# Nanobody mutations against a DUF1840 domain-containing protein

The nanobody covered a largely helical surface of a DUF1840 domain-containing protein from Betaproteobacteria. Small and hydrophobic side chains made up much of this patch, with charged residues and short loops among them.

Target sequence: MLYKFKSKAAGDVIMTGPIGDAVLRTMGKEPGAKGIVLPADMPGAIAALESAVLAEEQARQQAEADARADGKTLPPREGVSLRQRAWPLVEMMKRAHAADEEIVWGV

Starting nanobody: QVQLQESGGGLVQAGGSLRLSCAASGSLSGISAMTWYRQAPGKQREWVATMTIDGRTAYASSVEGRFTLSRDNAKNTVYLQMNSLKPEDTAVYYCNLGILFEAYWGQGTQVTVSS

The two are predicted to dock like this:
């Protein structure tokens, strides 16, 4: 189960189903087999994803501070950060928006 | 658990103004963005405006210069001031709250702009 995002403005971006679902929800899209992001919607989608990445970083920092107050450390983060997972689509949208090109998947 | 309460919709003549509110309550740790969308009959939902956790705002080109976001952090409320309304602004307006990579939707509030 994979999402494959395509645009004339950039190379394809591939995500696993769970990652793509989370990213689409953050962009105000319903997860699904096919869809489109129009250039007019890209500034809001970019802003929401960048803010979600920032919120995750801040939540991690707060959790580390709370653990230190208890004399503990958090276990290492498993896997890649959400920034690393979402970044390719953010870059794709920036390029597509500048080029006035849509992004599609499943079509 | 998160609840959103939208208000401020209604009927207004072209050129008029409305102020929408979206109040958030519940477990609000990790808010990433508050966003307004709208959906007119027979059309896909479209993005209107976003406020990020660091206070940046972005607007769809169709509303830029006419709509303004503001917030009251003490009340966890975002406002959408809608000026110079046009019949094409007629839609159900939805508030969306992003918490990390999850999203919560309000019930929608109807805005009708008569010519």
């Amino acid at each position: 189960m994979l999402y494959k995002f395509k645009s004339k403005a950039a190379g394809d971006v591939i995500m696993t189903g769970p990652i793509g679902d989370a990213v689409l929800r953050t962009m105000g899209k319903e997860p699904g087999a096919k869809g489109i992001v129009l250039p007019a919607d890209m500034p809001g989608a970019i802003a929401a994803l960048e803010s979600a990445v920032l919120a995750e970083e801040q939540a991690r920092q707060q959790a580390e501070a709370d653990a230190r107050a208890d004399g503990k450390t958090l276990p290492p983060r498993e896997g890649v950060s959400l920034r690393q997972r979402a970044w390719p689509l953010v870059e794709m949208m920036k390029r597509a928006h500048a080029a006035d090109e849509e992004i599609v998947w499943g079509v | 658990q998160v609840q959103l309460q939208e208000s401020g919709g209604g009927l207004v003549q072209a050129g008029g103004s409305l102020r929408l509110s979206c109040a958030a309550s519940g477990s609000l740790s990790g808010i990433s963005a508050m966003t307004w969308y709208r959906q007119a009959p027979g059309k896909q939902r479209e993005w209107v405006a976003t406020m990020t956790i660091d206070g940046r705002t972005a607007y769809a080109s169709s509303v830029e210069g006419r709509f303004t976001l503001s917030r009251d952090n003490a009340k966890n409320t975002v406002y959408l001031q809608m000026n110079s309304l046009k019949p094409e602004d007629t839609a159900v307006y939805y508030c969306n709250l992003g918490i990390l990579f999850e999203a919560y939707w309000g019930q929608g509030t109807q805005v009708t702009v008569s010519s």

Structures were modelled, and computation alone decided whether a mutation strengthened, weakened or maintained binding. Each step was built on and compared with the template, the best design up to that point. All mutations were in the nanobody, and numbering runs sequentially along each chain rather than following an antibody scheme.

## Step 1: Arg56Gly and Phe101Arg

Arg56 in CDR2 grazed target Glu50, while Phe101 in CDR3 lay against target Ala22 and Leu82. With both replaced, predicted binding was far weaker. The variant could not be placed reliably on the target. An arginine near target Arg25 may have been repelled, or glycine may have loosened CDR2.

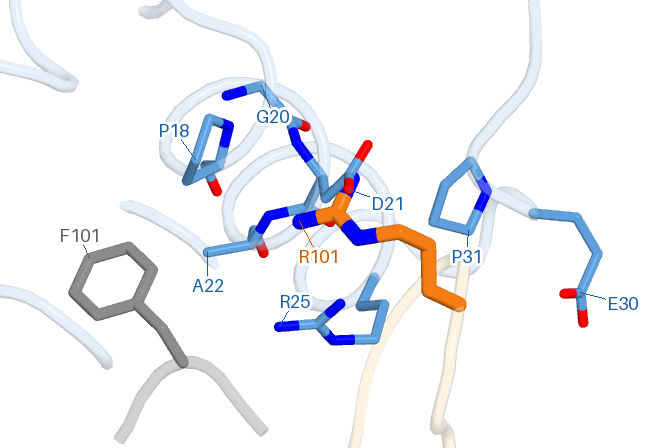
Phe101Arg laid onto the template's pose near target Ala22 and Arg25, with the old side chain gray, the new one orange and target residues blue. Here and below, any dashes link polar atoms that lie close in one sampled model; the text follows the consensus of the predictions, so the two can differ.

## Step 2: Ile53Val and Gly98Val

Ile53 in CDR2 made a backbone hydrogen bond to target Ser51 and touched target Leu54 and Ala55. Gly98 in CDR3 had no lasting contact. Predicted binding became stronger, and the pair entered the template. Val53 kept the isoleucine's contacts, while Val98 reached target Thr26. That added nonpolar contact was a plausible cause, although neither mutation was tested alone.

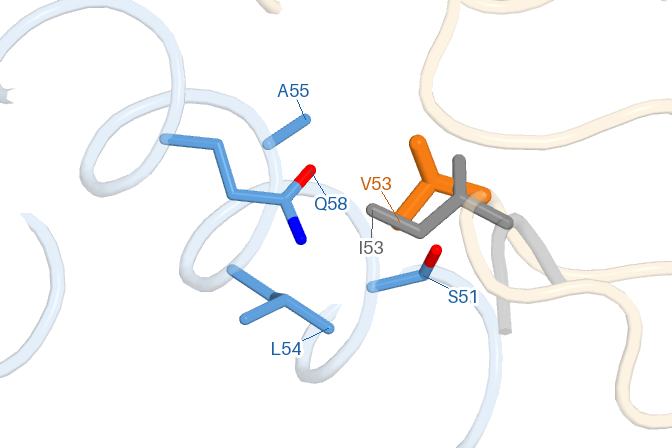
Ile53Val beside target Ser51, Leu54 and Ala55.

## Step 3: Ser32Thr and Glu102Tyr

Ser32 in CDR1 hydrogen-bonded through the backbone to target Ser51 and touched target Ala52. Glu102 in CDR3 formed a salt bridge with target Arg25. The variant was predicted to bind much more weakly. Thr32 kept the serine's contacts and added target Ala55, but Tyr102 found no steady partner. The lost charge pair may have contributed, as may the fit of either new side chain.

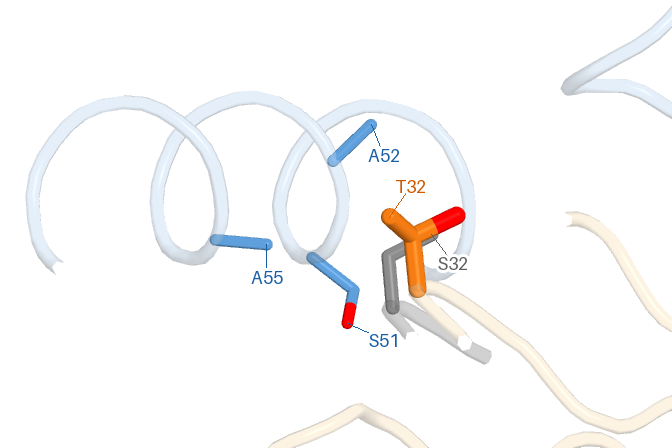
Ser32Thr with target Ser51, Ala52 and Ala55.

## Step 4: Ala33Glu and Ala103Ile

Ala33 in CDR1 rested on target Ala48, and Ala103 in CDR3 on target Arg25. Replacing them left predicted binding far weaker, with no dependable bound structure. Both mutations enlarged small contact residues, and glutamate may also have buried a charge against a nonpolar stretch of helix.

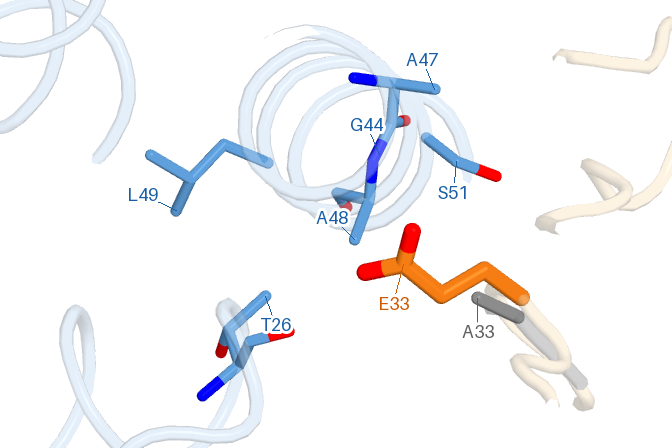
Ala33Glu overlaid on the template's pose near target Ala47, Ala48 and Ser51.

## Step 5: Val53Pro

Val53 held the backbone hydrogen bond to target Ser51 and the contacts with target Leu54 and Ala55. Proline made predicted binding much weaker. It maintained none of these interactions. Proline lacks an amide hydrogen and restricts the backbone, so it probably disrupted a CDR2 geometry that both valine and isoleucine supported.

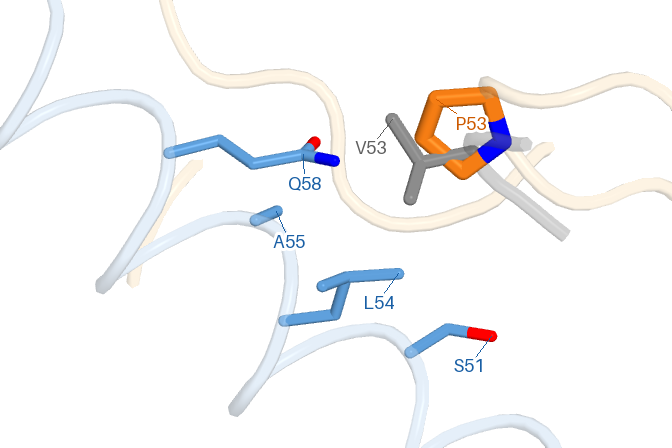
Val53Pro near target Ser51, Leu54 and Ala55.

## Step 6: Asp54Leu

Asp54 in CDR2 leaned against target Leu54. Predicted binding was weaker after the substitution. The new leucine still touched target Leu54, but the nanobody's Val53 no longer did. Aspartate often stabilizes turns, so its removal may have shifted the loop enough to outweigh a better hydrophobic match.

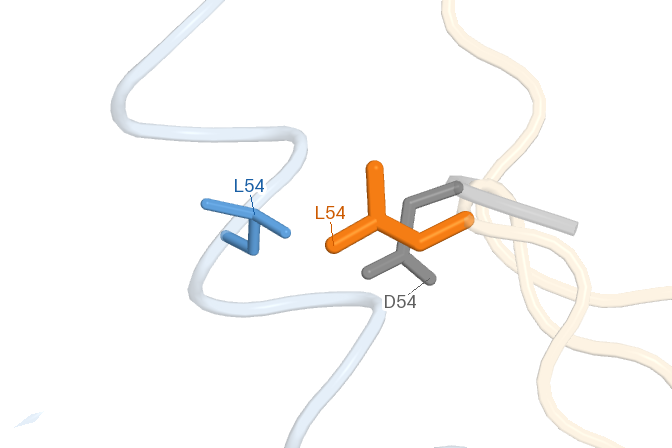
Asp54Leu next to target Leu54.

## Step 7: Ser32Ala

Ser32 touched target Ala52 and made its backbone hydrogen bond to target Ser51. Predicted binding was essentially unchanged, and the template kept serine. Alanine preserved both interactions, suggesting that the hydroxyl was dispensable. Elsewhere, the nanobody's Phe101 exchanged target Ala22 for target Glu56.

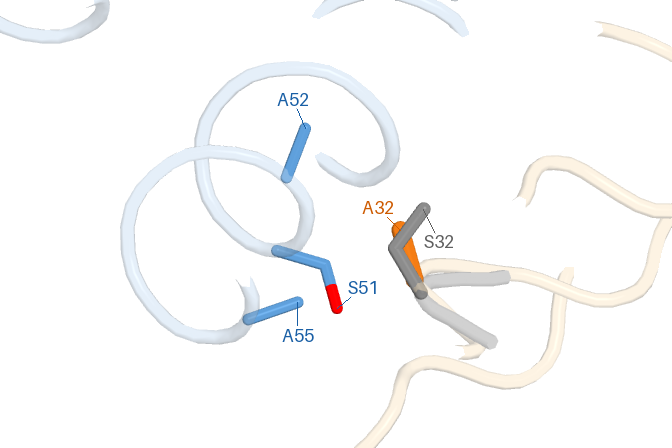
Ala32 in place of serine, with target Ser51, Ala52 and Ala55.

## Step 8: Ala58Val

Ala58 in CDR2 had no consistent contact with the target. Valine gave stronger predicted binding and was carried forward. It brushed target Pro43 and Ala47, and the nanobody's Val53 gained contact with target Ser51. The branched side chain may have filled a little space at the interface edge or steadied CDR2.

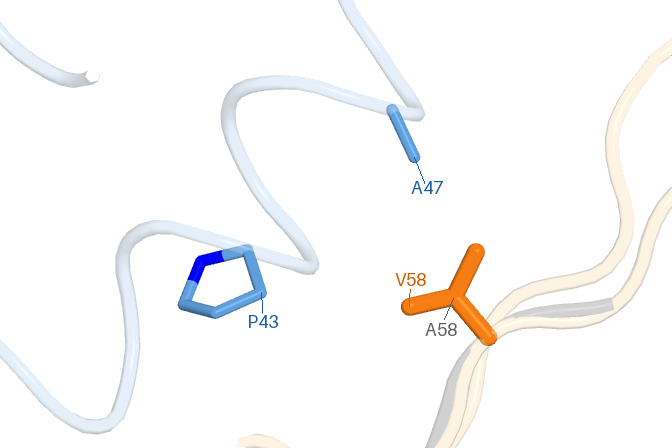
Ala58Val near target Pro43 and Ala47.

## Step 9: Ile31Val and Ser32Ala

In CDR1, Ile31 made no steady target contact, while Ser32 engaged target Ser51 and Ala52. Together the mutations strengthened predicted binding, and both joined the template. Val31 also stayed clear of the target, Ala32 kept the serine's interactions, and Val53 lost its recently gained packing against target Ser51. These contacts did not explain the gain. Ser32Ala alone had been neutral on an earlier template, hinting at a role for Val31 or the combination.

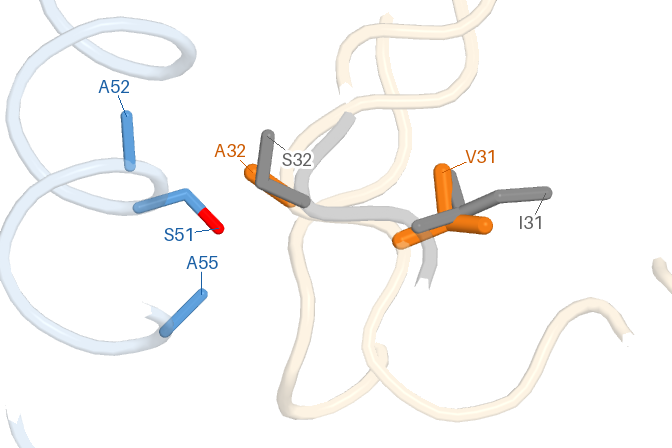
Ile31Val and Ser32Ala, shown with target Ser51, Ala52 and Ala55.

## Step 10: Asp54Arg and Leu100Ile

Asp54 touched target Leu54, whereas Leu100 in CDR3 had no persistent contact in this template. Much weaker binding was predicted for the pair. Arg54 only skimmed target Leu54 and Gln58, and Ile100 met target Ala55 and Glu56. The nanobody's Ala32 and Phe101 gained contacts, but Thr52 lost target Ala47, and Val53 lost target Leu54 and Ala55. As in step 6, replacing Asp54 coincided with poorer CDR2 packing, though Ile100 may have shared responsibility.

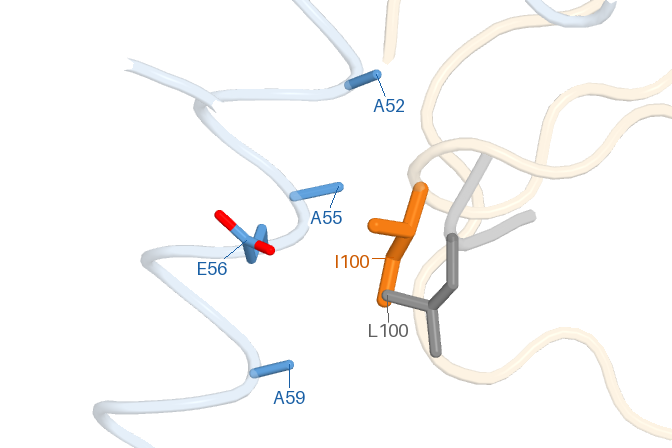
Leu100Ile beside target Ala55 and Glu56.

## Step 11: Phe101Trp and Ala103Thr

Phe101 touched target Ala22 and Leu82 and made a backbone hydrogen bond to target Arg25, which Ala103 also contacted. Predicted binding stayed about level, so neither mutation was retained. Trp101 lay against target Thr26, Leu49, Ala52, Val53 and Leu82 and hydrogen-bonded to target Glu56. Thr103 remained on target Arg25, but Glu102 lost its salt bridge. Gains and losses may have cancelled.

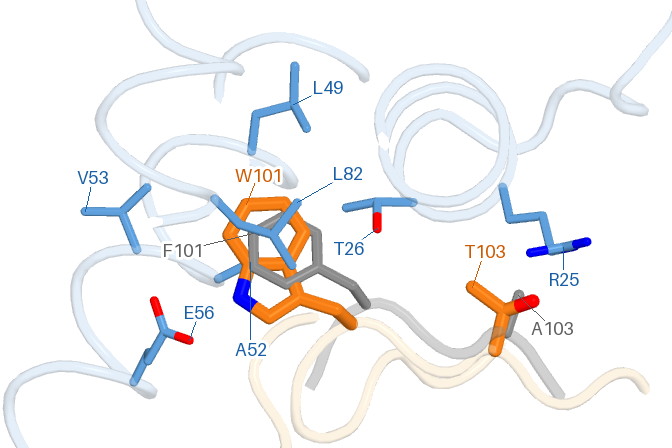
Phe101Trp and Ala103Thr among target Arg25, Thr26, Leu49, Glu56 and Leu82.

## Step 12: Phe101Ser

This step again replaced Phe101, the neighbour of target Ala22, Arg25 and Leu82. It made little difference to predicted binding, and the template stood. Ser101 made only glancing contact with target Ala22, Arg25 and Thr26, and framework Arg45 lost its hydrogen bond to the backbone of target Gly28. The aromatic ring apparently contributed less than its contacts implied, so its removal alone was unlikely to explain step 1.

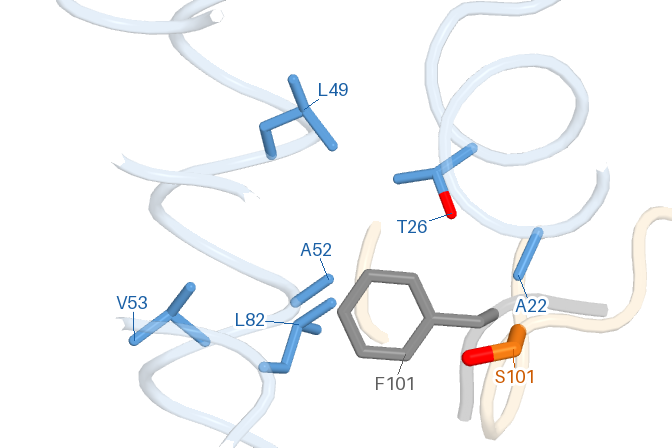
Phe101Ser with target Ala22, Thr26 and Leu82.

## Step 13: Ala33Met and Thr52Asn

Ala33 sat on target Ala48, and Thr52 in CDR2 on target Ala47 and Ser51. Predicted binding was far weaker with this pair, and no trustworthy complex emerged. As in step 4, a longer residue at position 33 may have crowded the helix, but asparagine could also have spoiled the threonine's close fit.

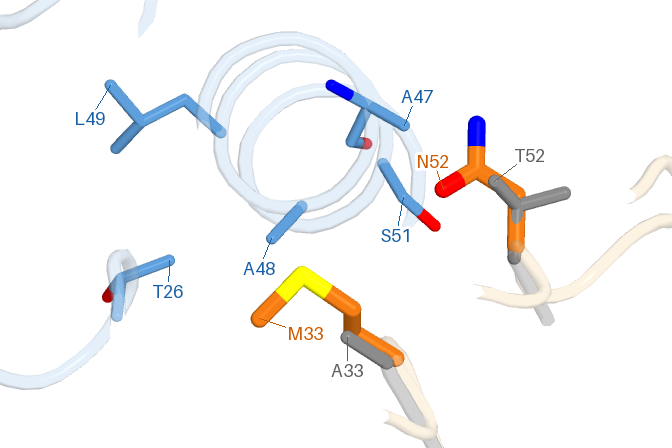
Ala33Met and Thr52Asn superposed on the template's pose near target Ala47, Ala48 and Ser51.

## Step 14: Ala32Ser and Val53Ile

Ala32 touched target Ala52, Val53 touched target Leu54 and Ala55, and each made a backbone hydrogen bond to target Ser51. Restoring the starting residues left predicted binding much the same, and the template was kept. All these contacts persisted. This suggested, without proving it, that Val98 and Val31 accounted for the gains in steps 2 and 9.

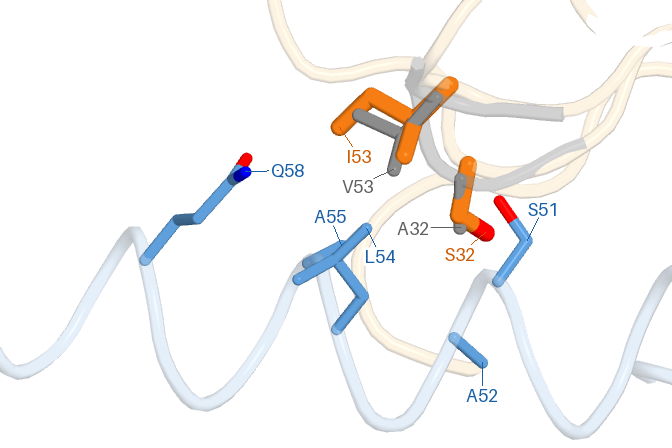
Ala32Ser and Val53Ile along target Ser51, Ala52, Leu54 and Ala55.

## Step 15: Ala32Gln and Thr52Phe

Ala32 and Thr52 both met target Ser51, and touched target Ala52 and Ala47 respectively. The outcome was much weaker predicted binding, without a credible bound arrangement. Larger side chains probably held the loops away from the helix, although the two effects could not be separated.

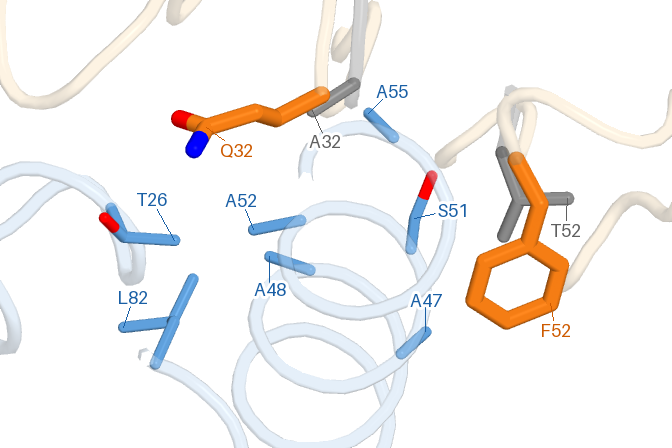
Ala32Gln and Thr52Phe placed on the template's pose near target Ala47, Ser51 and Ala52.

## Step 16: Ala32Arg

Ala32 lay on target Ala52, with its backbone bonded to target Ser51. Arginine weakened predicted binding. It kept these interactions and reached target Ala55, but the nanobody's Phe101 and Glu102 lost their polar links to target Arg25, and Tyr37 lost target Gly28. The long, charged side chain may have nudged the nanobody out of position.

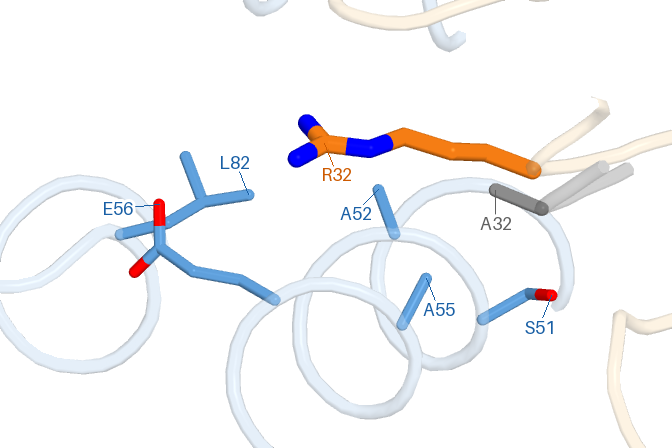
Ala32Arg beside target Ser51, Ala52 and Ala55.

## The resulting design

The best design was the template from step 9, carrying Ile31Val, Ser32Ala, Ile53Val, Ala58Val and Gly98Val. Its predicted binding was far stronger than that of the starting nanobody, and its interface was modelled with confidence.

Final nanobody: QVQLQESGGGLVQAGGSLRLSCAASGSLSGVAAMTWYRQAPGKQREWVATMTVDGRTVYASSVEGRFTLSRDNAKNTVYLQMNSLKPEDTAVYYCNLVILFEAYWGQGTQVTVSS

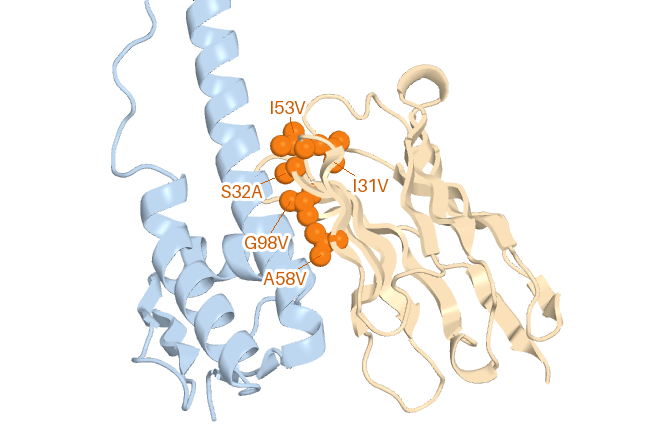
The final complex, with the target pale blue, the nanobody pale orange and the mutated side chains as orange spheres.

## What the predictions favored

The predictions favored compact side chains against the target helix from Ala47 to Ala55. In the nanobody, that meant alanine or serine at 32, Ala33, Thr52, and valine or isoleucine at 53, with backbone hydrogen bonds from 32 and 53 to target Ser51. Asp54 was preferred to the alternatives tried. Valine helped at 58, and valines at 31 and 98 belonged to favorable pairs, the latter touching target Thr26.

Framework Tyr37, Arg45, Trp47 and Trp105, never varied, covered the target around Met27, Gly28 and Asp41 to Gly44. Nanobody Arg56 and Glu102 paired with target Glu50 and Arg25, although the latter bridge was lost in step 11 without a net penalty. Position 101 accepted serine and, alongside Thr103, tryptophan.

The predictions argued against proline at 53, leucine at 54 and arginine at 32. Paired mutations also cautioned against larger residues at 33 and 52, and against arginine at 54 or 101 and tyrosine at 102. Extra contacts at one position were a poor guide when existing ones were lost elsewhere.